The target is a winged helix-turn-helix domain-containing protein, possibly just one domain of it: MSTLKTKKTLSQCDQILQHLQSGKTINPRQAWNLFGCYRLGARIHDLRKQNFPIVTKIIYKNGGNFAEYSLRIG

The starting binder is a nanobody (VHH): QLQLVESGGGLVQAGGSLRLSCTASGFTFLNGWFRQGPGKEREFVASIATISGNTNYADSVKGRFTISRDNAKNTLYLQMNSLKSEDTAVYYCAAGKFYSLSSSYLESGYDYWGKGTRVTVSS

The site includes a helical face of the target bearing Asp14, Leu17, Gln18, Gln21 and Ser22, the loop leading into that helix, the stretch from Gln50 to Pro53, and Ile73. The nanobody meets it with its three variable loops, CDR1, CDR2 and CDR3. Numbering is sequential along each chain and follows no antibody scheme.

Each candidate makes one swap in the binder and is compared with the parent sequence, meaning the best design so far. Every gain, loss and tie described here, like every structure, is computed rather than measured.

## Candidate 1

Q: What does S52V, in CDR2, do to the design?

A: It underperforms in silico. The binder's Ser52 rests against target Asn51 and Phe52, whereas the valine version cannot be placed reliably on the target. A branched, nonpolar side chain may fit this spot less well than a small polar one.

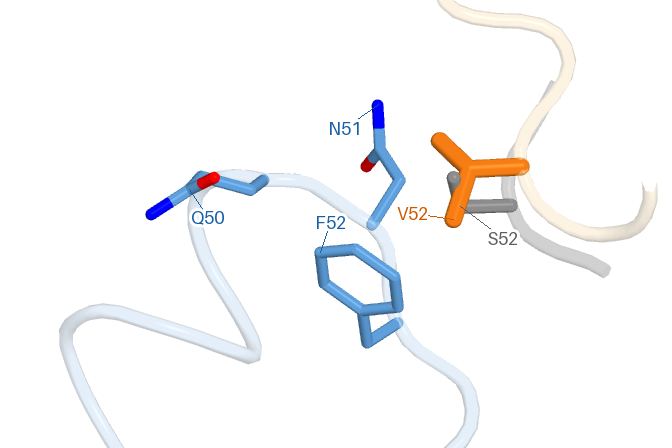
S52V beside target Gln50, Asn51 and Phe52, with the old side chain in gray, the new one in orange and target residues in blue. Dashes in these pictures mark polar contacts in a single prediction; the text counts only contacts that most of the models share.

## Candidate 2

Q: How does A49L, which enlarges a CDR2 side chain, fare?

A: This candidate underperforms by a wide margin in silico. The binder's Ala49 has no consistent contact with the target, yet leucine leaves the binding arrangement uncertain. No lost contact explains this, though the extra bulk might disturb the loop.

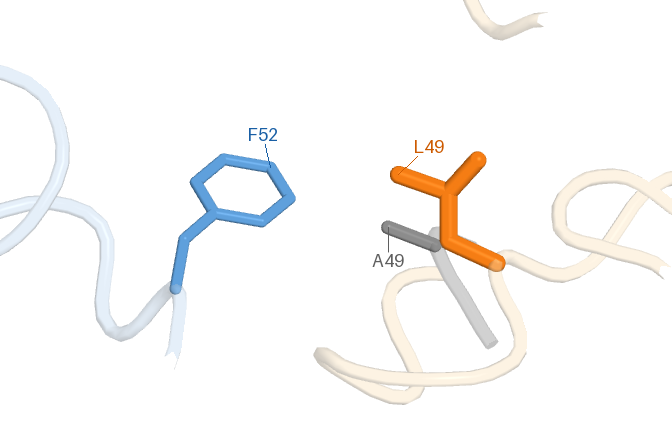
A49L, shown with target Phe52.

## Candidate 3

Q: I51V shortens a CDR2 side chain by one carbon. What follows?

A: The result is a near tie in silico, and the parent sequence stays. The binder's Ile51 lies against target Pro53 and Ile73, while valine keeps only Pro53. Reaching Ile73 from here seems to add little.

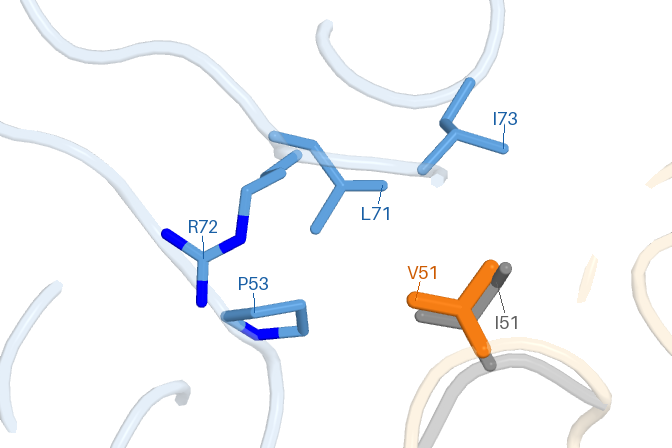
I51V near target Pro53, Leu71, Arg72 and Ile73.

## Candidate 4

Q: What is the effect of L101Y in CDR3?

A: It roughly matches the parent sequence in silico and is not kept. The binder's Leu101 hydrogen-bonds through its backbone to target Asp14, which tyrosine only grazes. The contacts do not show why that loss costs so little.

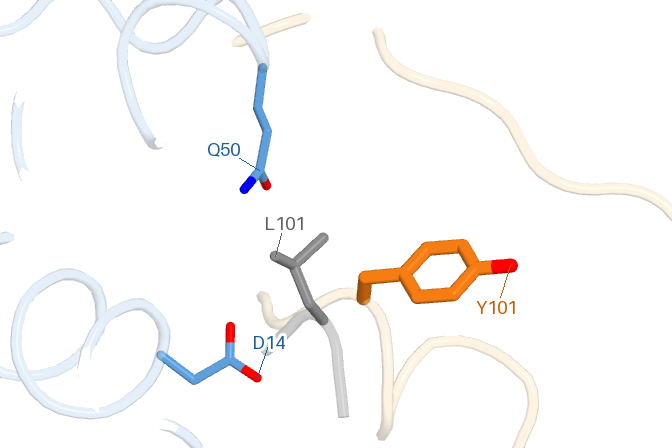
L101Y with target Asp14 and Gln50.

## Candidate 5

Q: How does the design respond to S102W, also in CDR3?

A: In silico, it underperforms severely. The binder's Ser102 forms a hydrogen bond with target Asp14, and with tryptophan no dependable complex emerges. A small hydroxyl group suits a carboxylate, whereas a bulky indole probably sacrifices the bond and crowds the helix.

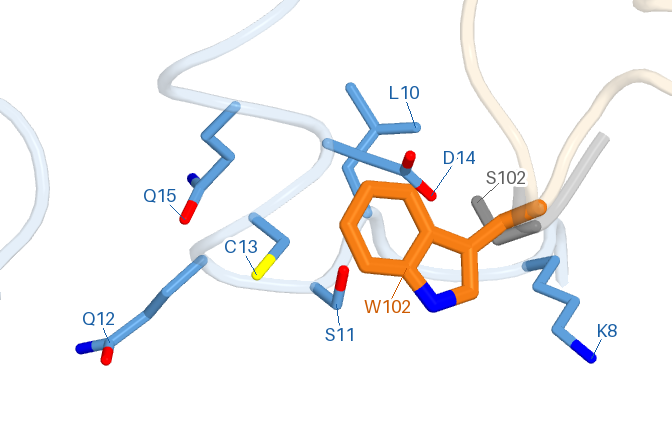
S102W laid onto the parent sequence's pose, with target Lys8 and Leu10 through Gln15.

## Candidate 6

Q: N54L exchanges a CDR2 amide for a hydrocarbon of similar size. How does it compare?

A: Leucine underperforms asparagine in silico. The binder's Asn54 hydrogen-bonds to the backbone of target Gln50, something a leucine side chain cannot do. That may be why the variant's placement is uncertain.

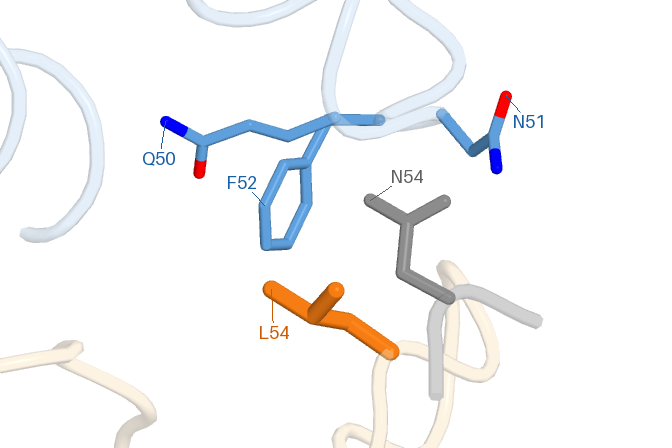
N54L alongside target Gln50, Asn51 and Phe52.

## Candidate 7

Q: What happens with S103Y in CDR3?

A: It outperforms the parent sequence in silico and is carried forward. The binder's Ser103 has no regular partner on the target. Tyrosine reaches target Lys8, Thr9 and Leu10 and hydrogen-bonds to the backbone of Thr9. Its broad ring and polar tip appear to suit a loop offering both nonpolar surface and exposed backbone.

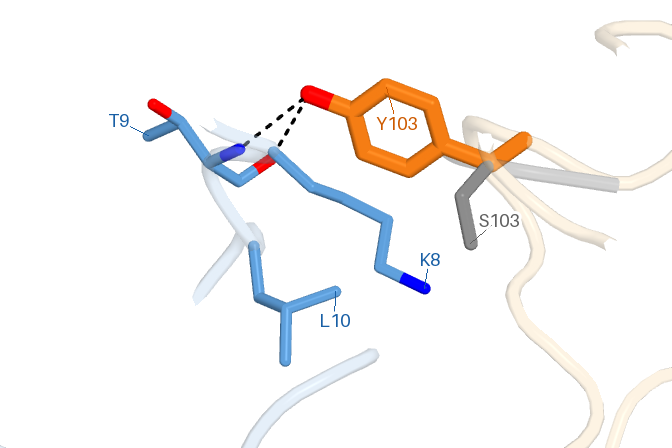
S103Y with target Lys8, Thr9 and Leu10.

## Candidate 8

Q: With Tyr103 now in the binder, how does S52V fare?

A: It underperforms heavily in silico. Valine still sits against target Asn51 and Phe52, as serine does, but the binder's nearby Asn54 loses a hydrogen bond that it makes to target Asn51 in this parent sequence. Serine may matter partly because it lets that neighbor settle into place.

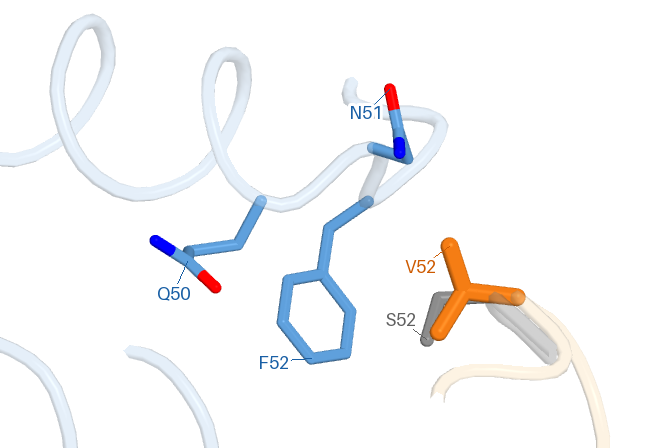
S52V next to target Gln50, Asn51 and Phe52.

## Candidate 9

Q: F27T removes an aromatic ring from CDR1. What is the outcome?

A: The candidate falls far behind, underperforming in silico. The binder's Phe27 only brushes target Ile73, yet the threonine version has no trustworthy placement. So faint a contact hardly explains the drop, and the ring may instead support the shape of CDR1.

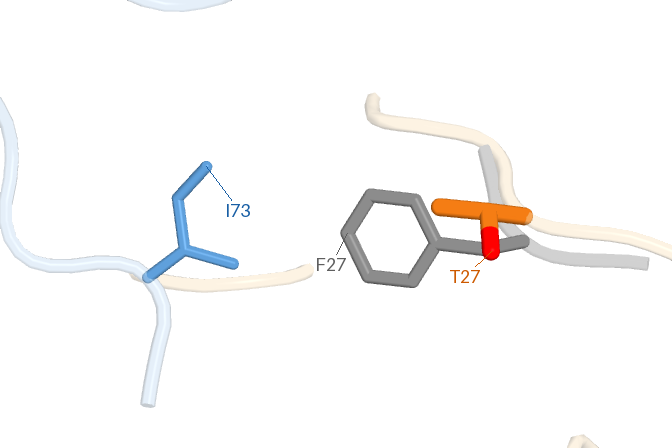
F27T overlaid on the parent sequence's pose, with target Ile73.

## Candidate 10

Q: Where does N54Y, in CDR2, rank?

A: It greatly underperforms the parent sequence in silico. The binder's Asn54 hydrogen-bonds to both target Asn51 and the backbone of Gln50, and with tyrosine the complex is poorly defined. Tyrosine can form hydrogen bonds, but its hydroxyl probably lies too far out to replace the amide.

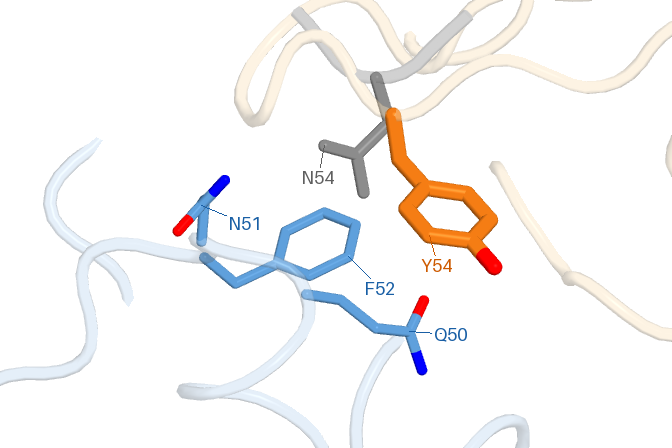
N54Y beside target Gln50, Asn51 and Phe52.

## Candidate 11

Q: What about N54T, which puts a small polar residue there?

A: Threonine also underperforms sharply in silico. It makes neither of asparagine's hydrogen bonds and only skims target Gln50. In the binder's CDR3, Ser100 trades its hydrogen bond to target Asp14 for simple contact, and Leu101 loses its packing against target Asp14 and Gln50. Position 54 seems to need asparagine's particular reach and geometry.

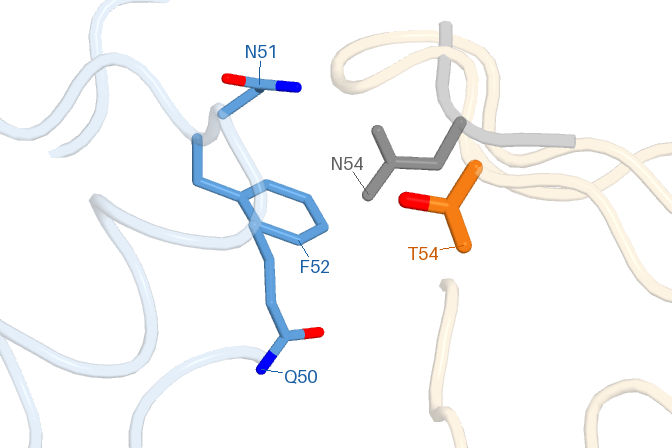
N54T with target Gln50, Asn51 and Phe52.

## Candidate 12

Q: S100R brings a positive charge into CDR3. How does it do?

A: By a large margin, it underperforms in silico. The binder's Ser100 hydrogen-bonds to target Asp14. Arginine could in principle pair with that acid, but the variant finds no convincing position on the target. A long, charged side chain may be hard to accommodate here.

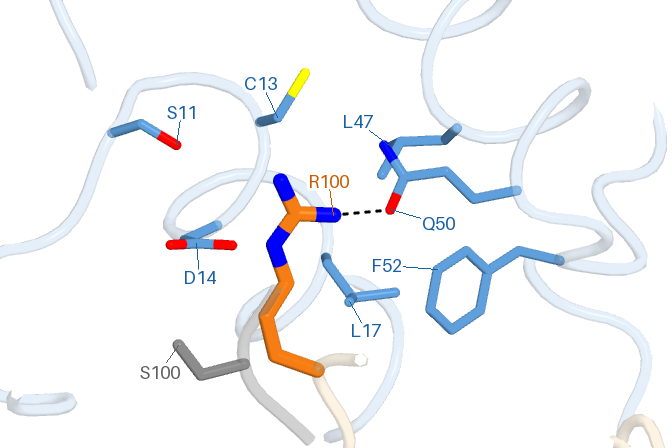
S100R among target residues including Asp14, Leu17, Gln50 and Phe52.

## Candidate 13

Q: What does F98T, in CDR3, change?

A: The design underperforms markedly in silico. The binder's Phe98 lies across Gln18, Gln21 and Ser22 of the target helix, and the threonine variant's placement is unreliable. Threonine is probably too small to cover the same surface.

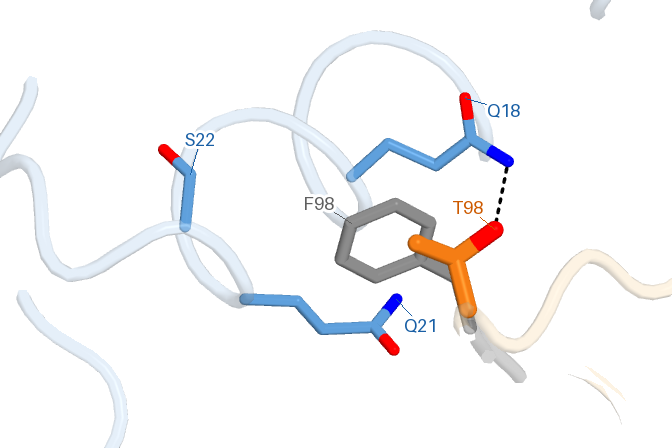
F98T near target Gln18, Gln21 and Ser22.

## Candidate 14

Q: How does S104Y, further along CDR3, compare?

A: This swap outperforms in silico and joins Tyr103 in the parent sequence. Neither serine nor tyrosine touches the target consistently, so the contacts leave the gain unexplained. An effect on the loop's own conformation is one possibility.

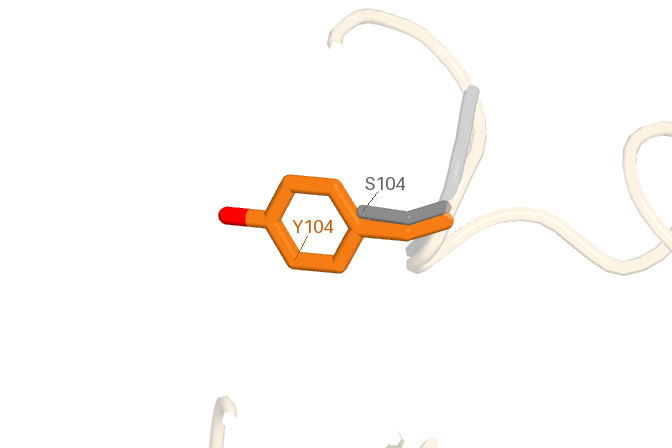
S104Y, with no target residue close enough to be drawn.

## Candidate 15

Q: S100D places a negative charge in CDR3. What results?

A: Aspartate underperforms steeply in silico. The binder's Ser100 has a hydrogen bond to target Asp14, while the variant yields no clear binding arrangement. Repulsion between two neighboring carboxylates is a plausible cause.

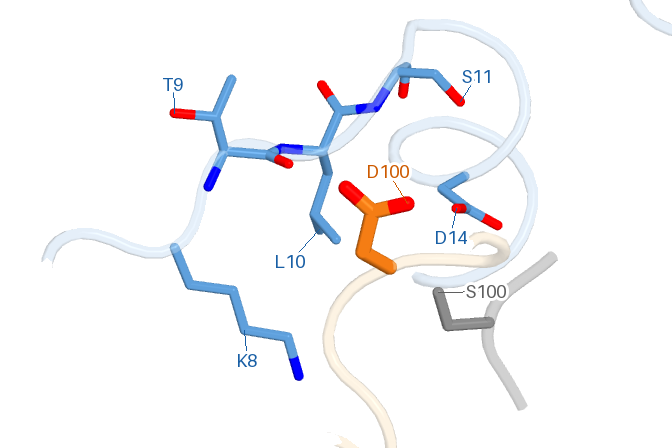
S100D laid onto the parent sequence's pose, with target Lys8 through Ser11 and Asp14.

## Candidate 16

Q: And S100F, which places an aromatic ring at the same position?

A: Phenylalanine outperforms serine in silico and is kept. It gives up the hydrogen bond to target Asp14 and instead nestles against Leu10, Asp14 and Gln18. Meanwhile, the binder's Tyr103 loses contact with target Lys8. Covering the target's leucine and the carbon portions of its polar neighbors apparently outweighs both losses.

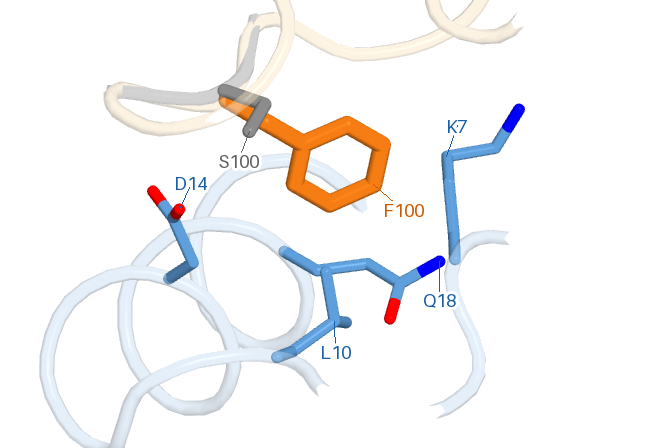
S100F with target Lys7, Leu10, Asp14 and Gln18.

## Candidate 17

Q: F100W enlarges that ring. What is the effect?

A: It underperforms the new parent sequence in silico. Tryptophan meets the same target residues, Leu10, Asp14 and Gln18, so the contacts alone do not explain the difference. The larger ring may simply fit less comfortably.

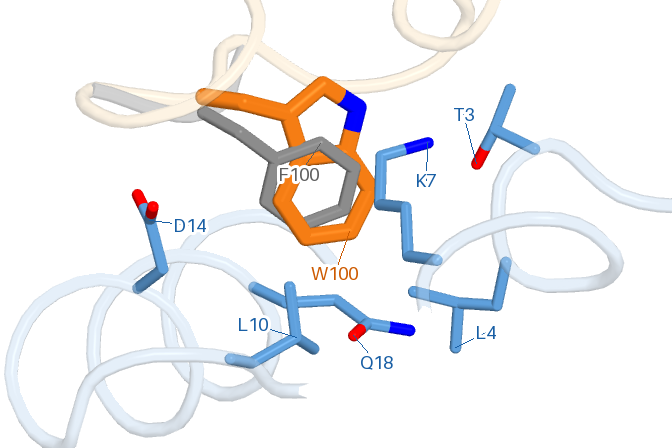
F100W among target residues including Leu4, Leu10, Asp14 and Gln18.

## Candidate 18

Q: How does F100N, from ring to amide, turn out?

A: In silico, it underperforms by a long way. Asparagine makes only glancing contact with target Leu10, Asp14 and Gln18, where phenylalanine sits snugly. This supports the idea that phenylalanine's advantage comes from well-fitted nonpolar surface.

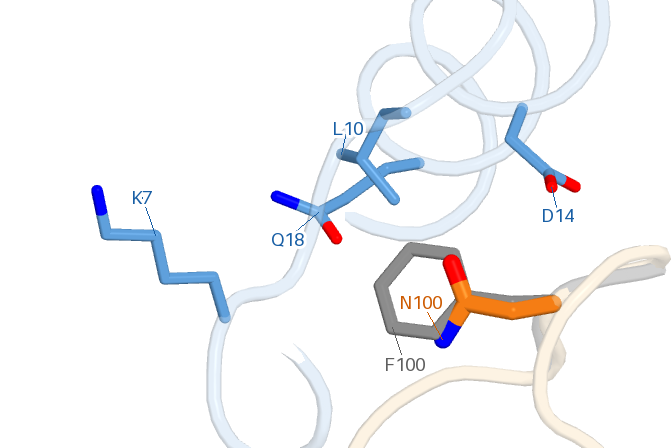
F100N beside target Lys7, Leu10, Asp14 and Gln18.

## Candidate 19

Q: Y99F removes a hydroxyl from CDR3. How does it fare?

A: It runs about level in silico, so the binder keeps Tyr99. Both residues touch target Phe52 and hydrogen-bond through their backbone to target Gln21, and phenylalanine also meets target Leu17. The hydroxyl appears dispensable.

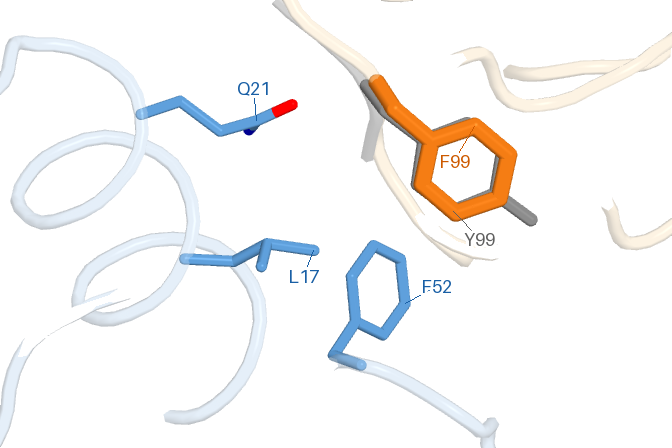
Y99F with target Leu17, Gln21 and Phe52.

## The resulting design

The best design overall carries S100F+S103Y+S104Y and far outperforms the starting nanobody in silico, with a confidently predicted interface.

Its sequence is: QLQLVESGGGLVQAGGSLRLSCTASGFTFLNGWFRQGPGKEREFVASIATISGNTNYADSVKGRFTISRDNAKNTLYLQMNSLKSEDTAVYYCAAGKFYFLSYYYLESGYDYWGKGTRVTVSS

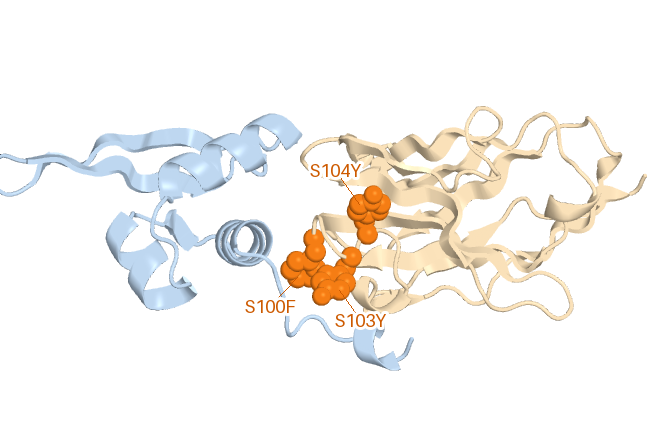
The whole final complex, with the target in pale blue, the binder in pale orange and the side chains that differ from the start as orange spheres.

## What this target wants from a binder

The predictions favor an aromatic CDR3 spread over the target's helix and adjoining loop. In the final model, binder Phe98 covers target Gln18 and Gln21, binder Phe100 covers target Leu10, Asp14 and Gln18, and binder Tyr103 leans on target Leu10. Either tyrosine or phenylalanine serves at binder position 99, against target Phe52. Tyrosine is also favored at 104, without a steady target contact.

Among these rings, the predictions favor compact polar anchors. Binder Ser102 and the backbone of Leu101 hydrogen-bond to target Asp14. Binder Asn54 bonds to target Gln50 and Asn51, with a small serine preferred nearby at 52. Binder Phe29 and Ile51 add nonpolar contact around target Ile73, and there is some latitude for valine at 51 and tyrosine at 101.

In the binder, the predictions argue against the added bulk of leucine at 49, valine at 52 or tryptophan at 102, against replacing Asn54, and against trading the rings at 27 or 98 for threonine. At position 100, they disfavor charge of either sign and prefer phenylalanine to serine, asparagine or the larger tryptophan.